Designing a minibinder for the Homburgvirus terminase small subunit

The target is the terminase small subunit from Homburgvirus.

Target sequence: MPERPSDSDLVHVYTTVNELTNKNFTHLNQAKRALVHLKEIEDGTLPQEKRAQALEELSDSLLRLELNNRRLRSTTVKILSPKYEDKNTDTN

Starting binder sequence: MTLKEKVFFSELRSGSSIADILIETGNTEKGKEILNEMLDLFLQNPQLPSSPEAREERLKEFEEVAAKAKEFAGGDPEVKKKLKELIELFKQ

This is the structural model for those sequences.
Amino acid sequence: MPERPSDSDLVHVYTTVNELTNKNFTHLNQAKRALVHLKEIEDGTLPQEKRAQALEELSDSLLRLELNNRRLRSTTVKILSPKYEDKNTDTN
Amino acid sequence: MTLKEKVFFSELRSGSSIADILIETGNTEKGKEILNEMLDLFLQNPQLPSSPEAREERLKEFEEVAAKAKEFAGGDPEVKKKLKELIELFKQ
């Protein structure tokens, strides 16, 4: 049976995708910052004592990215399915 | 842009960025897995913009992902194949 979303369902789906996408970029930026710190430790700009904290931040952000990406992917698979009715979002 | 088009390109940006950071941090197999799953989703559910300008814009994004795939993981042949197929589809 084809899935036919209600207007309420569409608002929820759009909001969920936006929230998960924003969370992905938040976690991505945290991971990138941790990588910069690790590079600065390697080149002597930051002290070695900061390495454990940077590694923990990197590990945590990567874990959150993987978990959040699975949630986003589950949602996008549903929306992109041919059974899901498309909607024009630009005007009208 | 429609809802599906927005979701498609949000997934493209998010998924490619996540895969890139995973590969950069040594999680190469996980990064390849994310790219392959994303590209399979796109090939099974292509969201071809009707505007030639929008198609050109999306081709640029795919070419950026392809360039990064050449840089990381020795240019995974599965990812390269799927990206080539998707690019050809958008050039129709």
């Amino acid at each position: 049976m084809p899935e036919r979303p209600s207007d309420s369902d569409l608002v929820h789906v759009y909001t969920t995708v936006n929230e998960l996408t924003n969370k992905n970029f938040t976690h991505l930026n945290q991971a990138k910052r941790a990588l910069v710190h690790l590079k600065e430790i390697e080149d002597g700009t930051l002290p070695q004592e900061k390495r454990a904290q940077a590694l923990e931040e990197l590990s945590d952000s990567l874990l959150r990215l993987e978990l959040n990406n699975r949630r986003l992917r589950s949602t996008t698979v549903k929306i992109l399915s041919p059974k899901y009715e498309d909607k024009n979002t630009d005007t009208n | 842009m429609t809802l599906k088009e927005k979701v498609f390109f949000s997934e493209l940006r998010s998924g490619s960025s996540i895969a890139d950071i995973l590969i950069e941090t040594g999680n190469t197999e996980k990064g390849k897995e994310i790219l392959n799953e994303m590209l399979d989703l796109f090939l099974q559910n292509p969201q071809l913009p009707s505007s030639p300008e929008a198609r050109e814009e999306r081709l640029k994004e795919f070419e950026e992902v392809a360039a990064k795939a050449k840089e990381f993981a020795g240019g995974d042949p599965e990812v390269k194949k799927k990206l080539k197929e998707l690019i050809e589809l958008f050039k129709q």

All structures and binding effects here come from computation, and none has been measured.

1. Does Lys6Trp help or harm the binder? It is predicted to help greatly, and it is kept. Lys6, in the binder's first helix, hydrogen-bonds to Thr89 in the target's tail, whereas Trp6 lies against the target's helical Tyr14, Val17 and Asn18. The binder's first three residues give up hydrogen bonds to the tail, while its Leu3 reaches target Val13 and its Ile34 reaches target Asn69. This shift from tail to helices may underlie the gain, though how much the ring itself contributes is unclear.

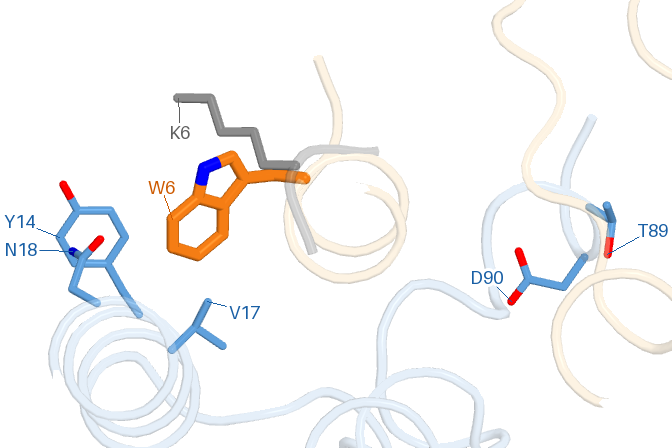
Lys6Trp is shown with target Tyr14, Val17, Asn18 and Thr89, with the old side chain in gray, the new one in orange and target residues in blue. Each close-up shows one of several predicted models, with close polar atoms joined by dashes; a bond that most other predictions lack is treated as absent in the text.

2. How do Ser14Asn and Gly15Ser together alter the interaction? They are predicted to enhance it, and both are carried forward. The original first-helix residues only graze the target. Asn14 hydrogen-bonds to target Thr21 and Asn24 and rests against Leu72, while Ser15 hydrogen-bonds to target Asn69 and Arg73. Small polar side chains seem well matched to this polar stretch, but the credit cannot be divided between them.

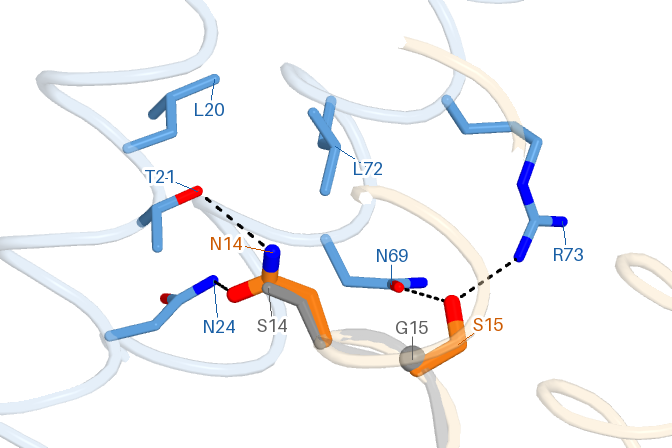
Ser14Asn and Gly15Ser are shown with target Thr21, Asn24, Asn69, Leu72 and Arg73.

3. What is the predicted consequence of Glu11Asp with Ala73Leu? Improvement, so both stay. In the first helix, Asp11 does just what Glu11 did, touching target Leu72, forming a salt bridge with Arg73 and hydrogen-bonding to Thr76. The binder's own position 73, in its third helix, has no lasting target contact before or after. Binder Lys4 gains a hydrogen bond to the backbone of target Tyr84, and binder Met38 meets target Arg73, but the mutated residues' own contacts do not explain the gain.

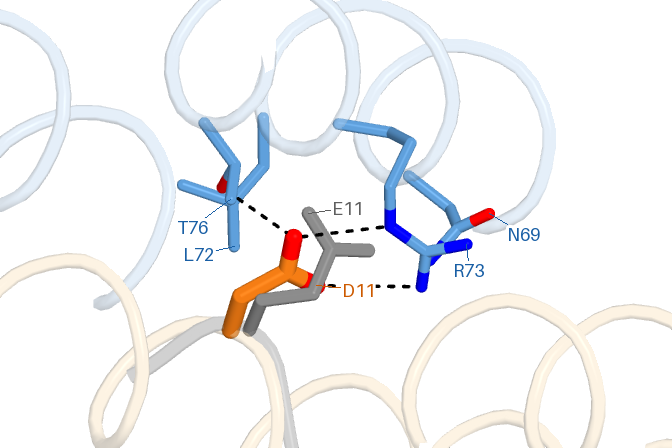
Glu11Asp is shown with target Asn69, Leu72, Arg73 and Thr76.

4. Is Glu24Leu an improvement over the best design so far? No, it is predicted to be on par and is not adopted. Glu24, late in the binder's first helix, leans on target Leu35. Leucine might seem a more natural partner for that hydrophobic residue, yet it makes no lasting contact, and the loss costs little.

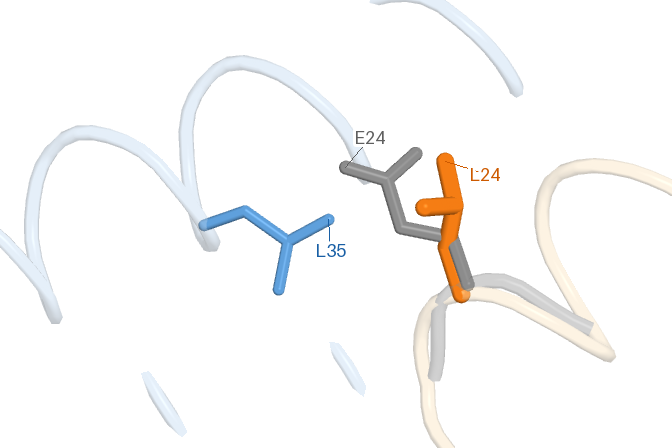
Glu24Leu is shown with target Leu35.

5. Would a variant with Asp11Glu and Leu22Asn outcompete the best design so far? No, it is predicted to lose and is dropped. Glu11 retains the bonds to target Arg73 and Thr76 but leaves Leu72. Further along the first helix, Leu22 rests against target Glu66, whereas Asn22 only brushes Leu62. Binder Glu24, Thr25 and Lys30 also lose their contacts with target Leu35, Leu62 and Glu66, respectively. That end of the interface appears to loosen, although neither mutation can be blamed alone.

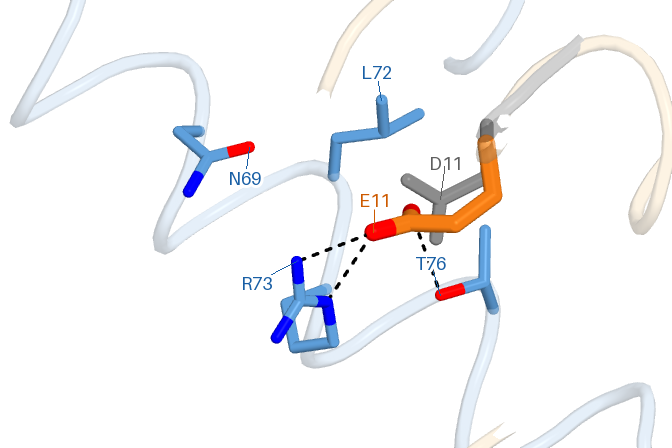
Asp11Glu is shown with target Asn69, Leu72, Arg73 and Thr76.

6. Do Asn14Lys and Lys30Leu help or harm? They are predicted to harm binding severely and are discarded. The variant cannot be placed reliably on the target, so its contacts are unknown. A long, charged lysine may fit poorly where Asn14 bonds to target Thr21 and Asn24. Leucine, meanwhile, removes the positive charge that Lys30, in the binder's second helix, holds beside target Glu66. Either change could be responsible.

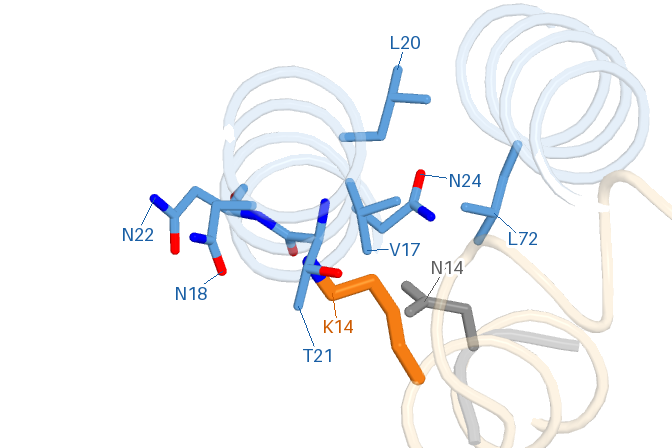
Asn14Lys is laid onto the earlier design's pose, with target Thr21, Asn24 and Leu72.

7. What does Trp6Lys do to the interaction? It leaves predicted binding essentially unaltered, and Trp6 stays. Lys6 touches target Tyr14 without reaching Val17 or Asn18, and binder Leu3 also settles against Tyr14. This tempers the lesson of step 1, since undoing that mutation does not undo its gain. The restored lysine does not return to the target's tail, so perhaps the mutations adopted since then hold the helix in position without the ring.

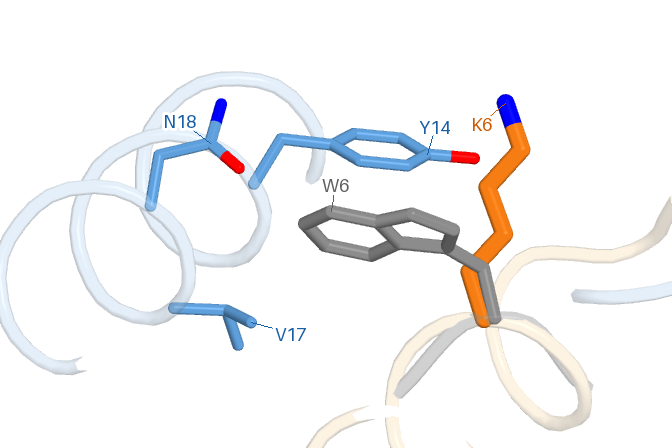
Trp6Lys is shown with target Tyr14, Val17 and Asn18.

8. What word sums up Leu22Ala with Thr25Phe? Decline, predicted to be steep, so neither is kept. No trustworthy arrangement of the complex emerges. In the best design so far, Thr25 at the end of the first helix nestles among target Leu35, Leu58 and Leu62. Phenylalanine suits their hydrophobic character but may be too large, while alanine probably cannot replace Leu22 against target Glu66.

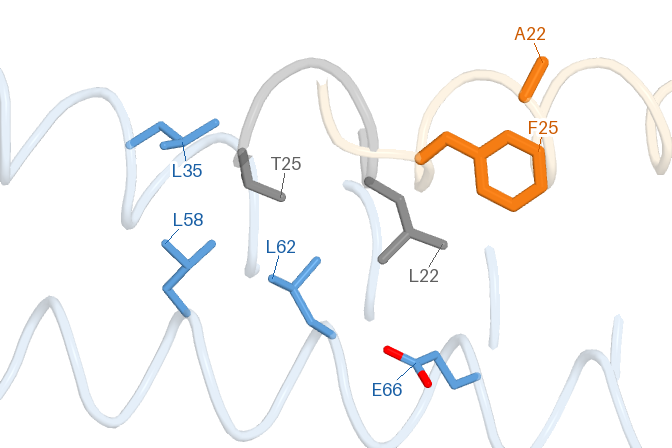
Thr25Phe and Leu22Ala are laid onto the earlier design's pose, with target Leu35, Leu58, Leu62 and Glu66.

9. Does Glu24Asp improve on the best design so far? No, the prediction puts them level, and Glu24 remains. The shorter aspartate keeps the charge but hardly reaches target Leu35. Together with step 4, this suggests that the contact from position 24 is dispensable.

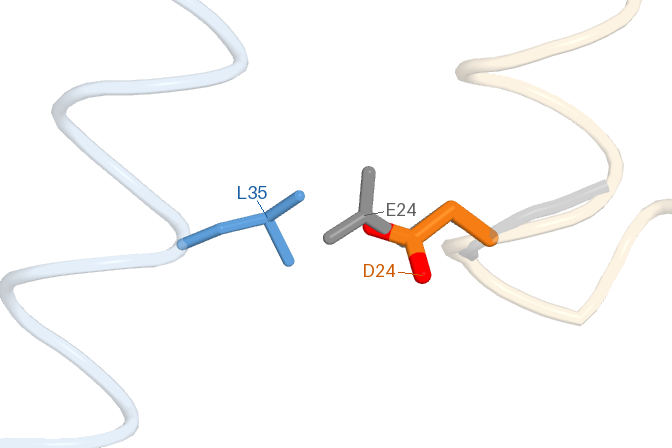
Glu24Asp is shown with target Leu35.

10. Would Ile21Trp with Ile34Ala win the target from the best design so far? No, the pair is expected to lose by a wide margin and is set aside. In the first helix, Trp21 keeps the isoleucine's contacts with target Leu28, Ala31 and Leu62 and adds Lys32. In the second, Ala34 loses both the contact with target Asn69 and a backbone hydrogen bond to Arg73. Binder Val7, Phe8 and Ser15 also lose contacts, despite gains near the binder's N-terminus. The bulky ring may displace the helix, or the alanine may leave it poorly supported.

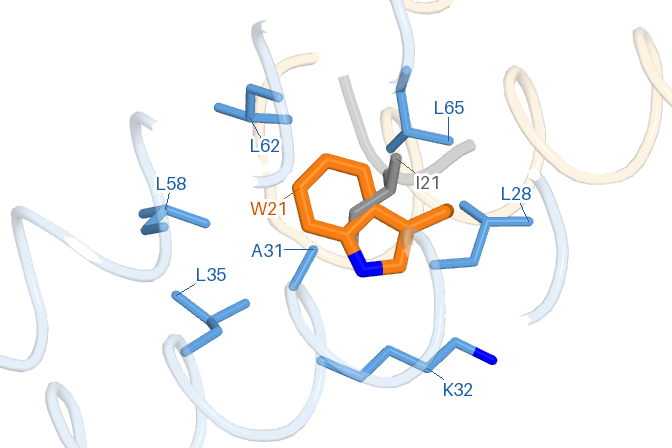
Ile21Trp is shown with target Leu28, Ala31, Lys32 and Leu62.

11. Is the binder helped or harmed by Val7Pro and Ile34Asn? It is badly harmed in the prediction, and both are rejected. The bound position becomes too uncertain to read contacts from. Val7 normally sits among target Val17, Thr76 and Ile79, and proline, lacking a backbone amide hydrogen, could distort the first helix there. Asparagine also puts a polar group in place of the hydrophobic Ile34 beside target Asn69. The two effects cannot be separated.

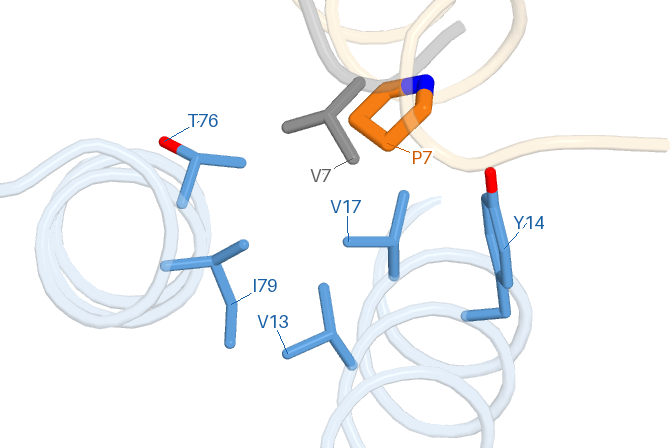
Val7Pro is shown with target Val17, Thr76 and Ile79.

12. How does the interaction respond to Lys4Asp and Ser15Tyr? It is predicted to be greatly diminished, so neither is retained. The model finds no dependable binding arrangement. Early in the first helix, Lys4 lies along target Ile79 and Tyr84 and bonds to the latter's backbone. Aspartate is shorter and would bring negative charge near target Glu85 and Asp86. Tyrosine, for its part, may be too big for the spot where Ser15 bonds to target Asn69 and Arg73.

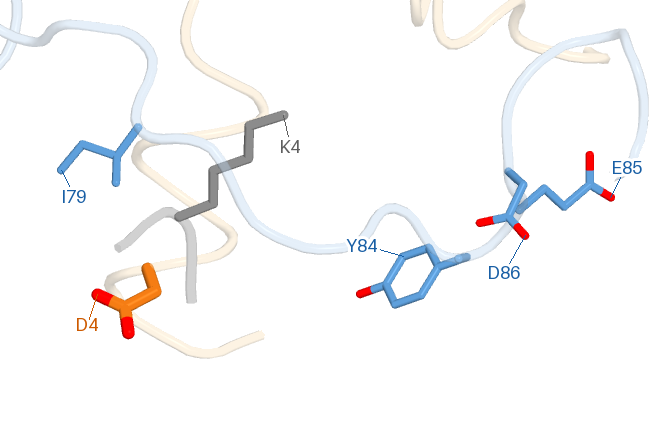
Lys4Asp is shown with target Ile79, Tyr84, Glu85 and Asp86.

13. Put briefly, what is the predicted result of Lys30Ile? A sharp decline, and Lys30 stays. With this single mutation, the binder can no longer be placed convincingly. Lys30 touches target Glu66, and although no salt bridge is modelled, a flexible, positive side chain plausibly suits that acidic neighbor better than a hydrophobic one. The leucine in step 6 fits the same reading, though an effect on the binder's own fold is also possible.

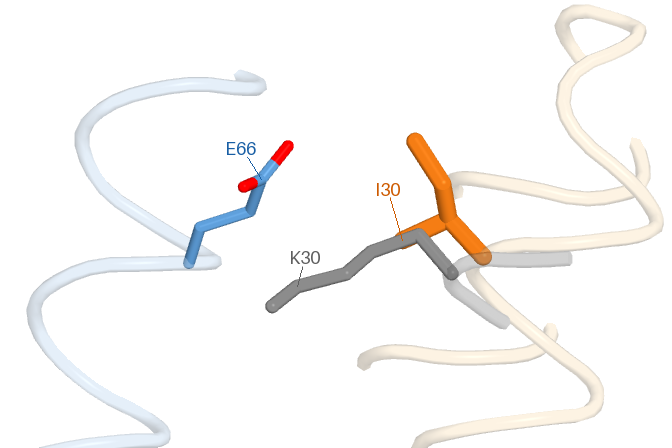
Lys30Ile is laid onto the earlier design's pose, with target Glu66.

14. Are Asp11Phe and Asn14Ile an advance on the best design so far? No, they are a predicted setback and are not carried forward. Phe11 still touches target Leu72, Arg73 and Thr76, and Ile14 still touches Thr21, Asn24 and Leu72, but the salt bridge and hydrogen bonds from these positions vanish. Binder Ser15 also loses its bond to target Arg73. Covering the same polar surface with hydrophobic groups seems a poor substitute for bonding to it.

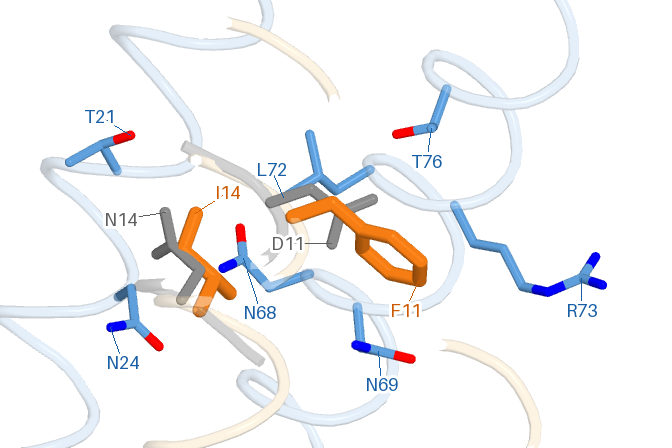
Asp11Phe and Asn14Ile are shown with target Thr21, Asn24, Leu72, Arg73 and Thr76.

15. Would Ile18Tyr outcompete the best design so far? Plausibly not, as the two are predicted to be evenly matched, and Ile18 is kept. This first-helix position touches target Leu65 and Asn69, and tyrosine extends its reach to Glu66. However, binder Ile21 loses target Leu62, and binder Ile34 loses its backbone bond to target Arg73. The gain and the losses may cancel.

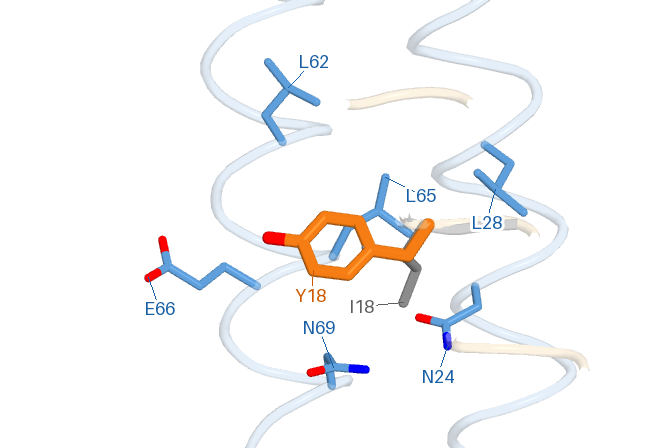
Ile18Tyr is shown with target Leu62, Leu65, Glu66 and Asn69.

16. Do Val7Gln and Ile18Gln help binding or harm it? They are predicted to do great harm and are abandoned. The complex is too uncertain to yield contacts. Both mutations put a longer, polar side chain where a hydrophobic one meets the target, Val7 at Val17 and Ile79, and Ile18 at Leu65. Burying amides there could be costly. Both variants that replace Val7 fare very poorly, but each carries a second mutation.

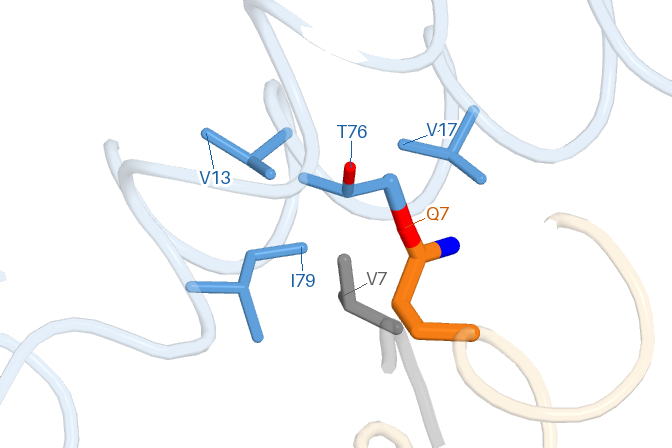
Val7Gln is shown with target Val13, Val17, Thr76 and Ile79.

17. How does Ile18Val change the interaction? Hardly at all in the prediction, so it is not taken up. The smaller valine stays against target Leu65 and lets go of Asn69, while binder Asn14 sits more closely against target Asn24. Position 18 apparently need not reach Asn69.

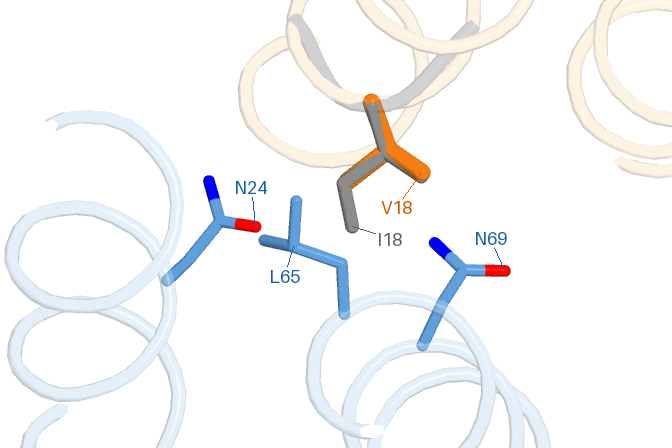
Ile18Val is shown with target Asn24, Leu65 and Asn69.

18. What binding change is predicted for Trp6Arg with Ile18Thr? None, and the best design so far stands. Like the lysine in step 7, Arg6 keeps only target Tyr14, with binder Leu3 joining it. Thr18 loses target Asn69 but stays on Leu65 and adds a hydrogen bond to Asn24. Position 18 thus appears to accept a small polar residue, so polarity there is unlikely to be the whole explanation for step 16.

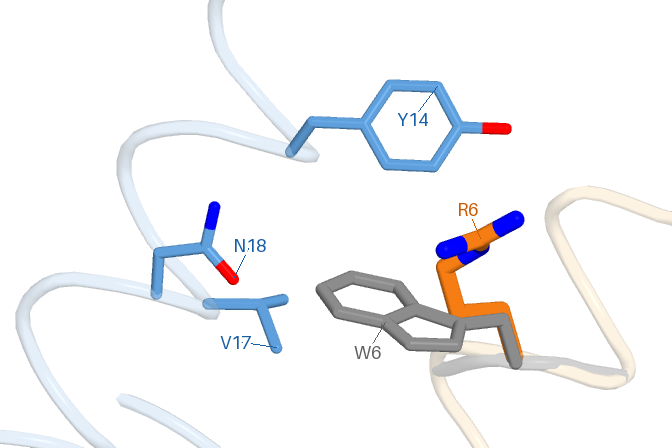
Trp6Arg is shown with target Tyr14, Val17 and Asn18.

19. Is Glu37Asp an improvement on the best design so far? No, it is predicted to be comparable, and Glu37 is retained. From the second helix, Glu37 forms a salt bridge with target Arg73, which the shorter aspartate only skims. Binder Ile34 also loses its backbone bond to that arginine, while binder Leu41 gains target Thr76. The bridge may be expendable because binder Asp11 already pairs with Arg73.

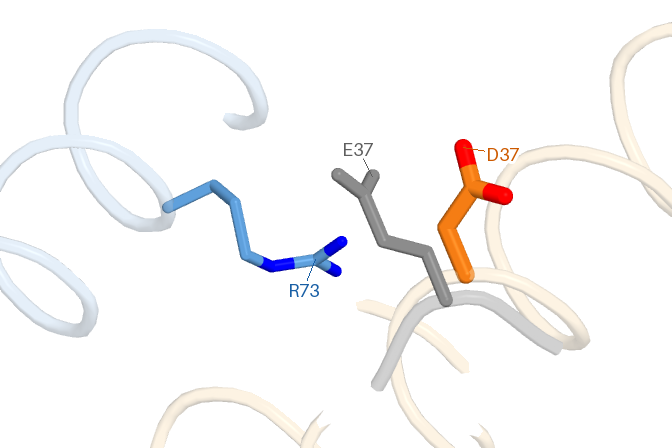
Glu37Asp is shown with target Arg73.

The best design overall is the one from step 3, carrying Lys6Trp, Glu11Asp, Ser14Asn, Gly15Ser and Ala73Leu. It is predicted to bind far better than the starting design, with a confidently modelled interface.

Final binder sequence: MTLKEWVFFSDLRNSSSIADILIETGNTEKGKEILNEMLDLFLQNPQLPSSPEAREERLKEFEEVAAKAKEFLGGDPEVKKKLKELIELFKQ

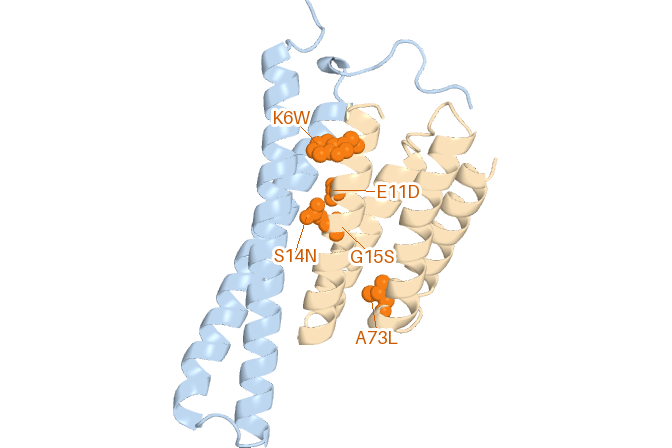
The whole final complex is shown with the target in pale blue, the binder in pale orange and the side chains that differ from the start as orange spheres.

For this target, the predictions favor a long first helix with hydrophobic contacts toward both ends and a polar middle. At one end, binder Val7 and Phe8 cover target Val17, Thr76, Ile79 and Leu80, and binder Lys4 reaches target Tyr84. At the other, binder Ile21 and Thr25 fit against target Leu28, Leu35, Leu58 and Leu62, with binder Leu22 beside target Glu66. In the middle, short polar side chains are favored: Asp11 for target Arg73 and Thr76, Asn14 for Thr21 and Asn24, and Ser15 for Asn69 and Arg73. The second helix contributes Ile34 at target Asn69 and Lys30 at target Glu66.

There is more latitude at binder positions 6, 18, 24 and 37. Tryptophan at 6 brings a large early predicted gain, yet lysine or arginine later serves about as well, and position 18 tolerates tyrosine, valine or threonine as long as the tested neighbors are in place.

The clearest thing to avoid is a hydrophobic replacement for Lys30, since isoleucine alone causes a large predicted loss. The other warnings come from paired mutations and are less certain. They argue against bulky rings at 15, 21 and 25, proline or glutamine at 7, an acid at 4, small or polar replacements at 22 and 34, lysine at 14, and hydrophobic residues in place of the hydrogen-bonding pair at 11 and 14.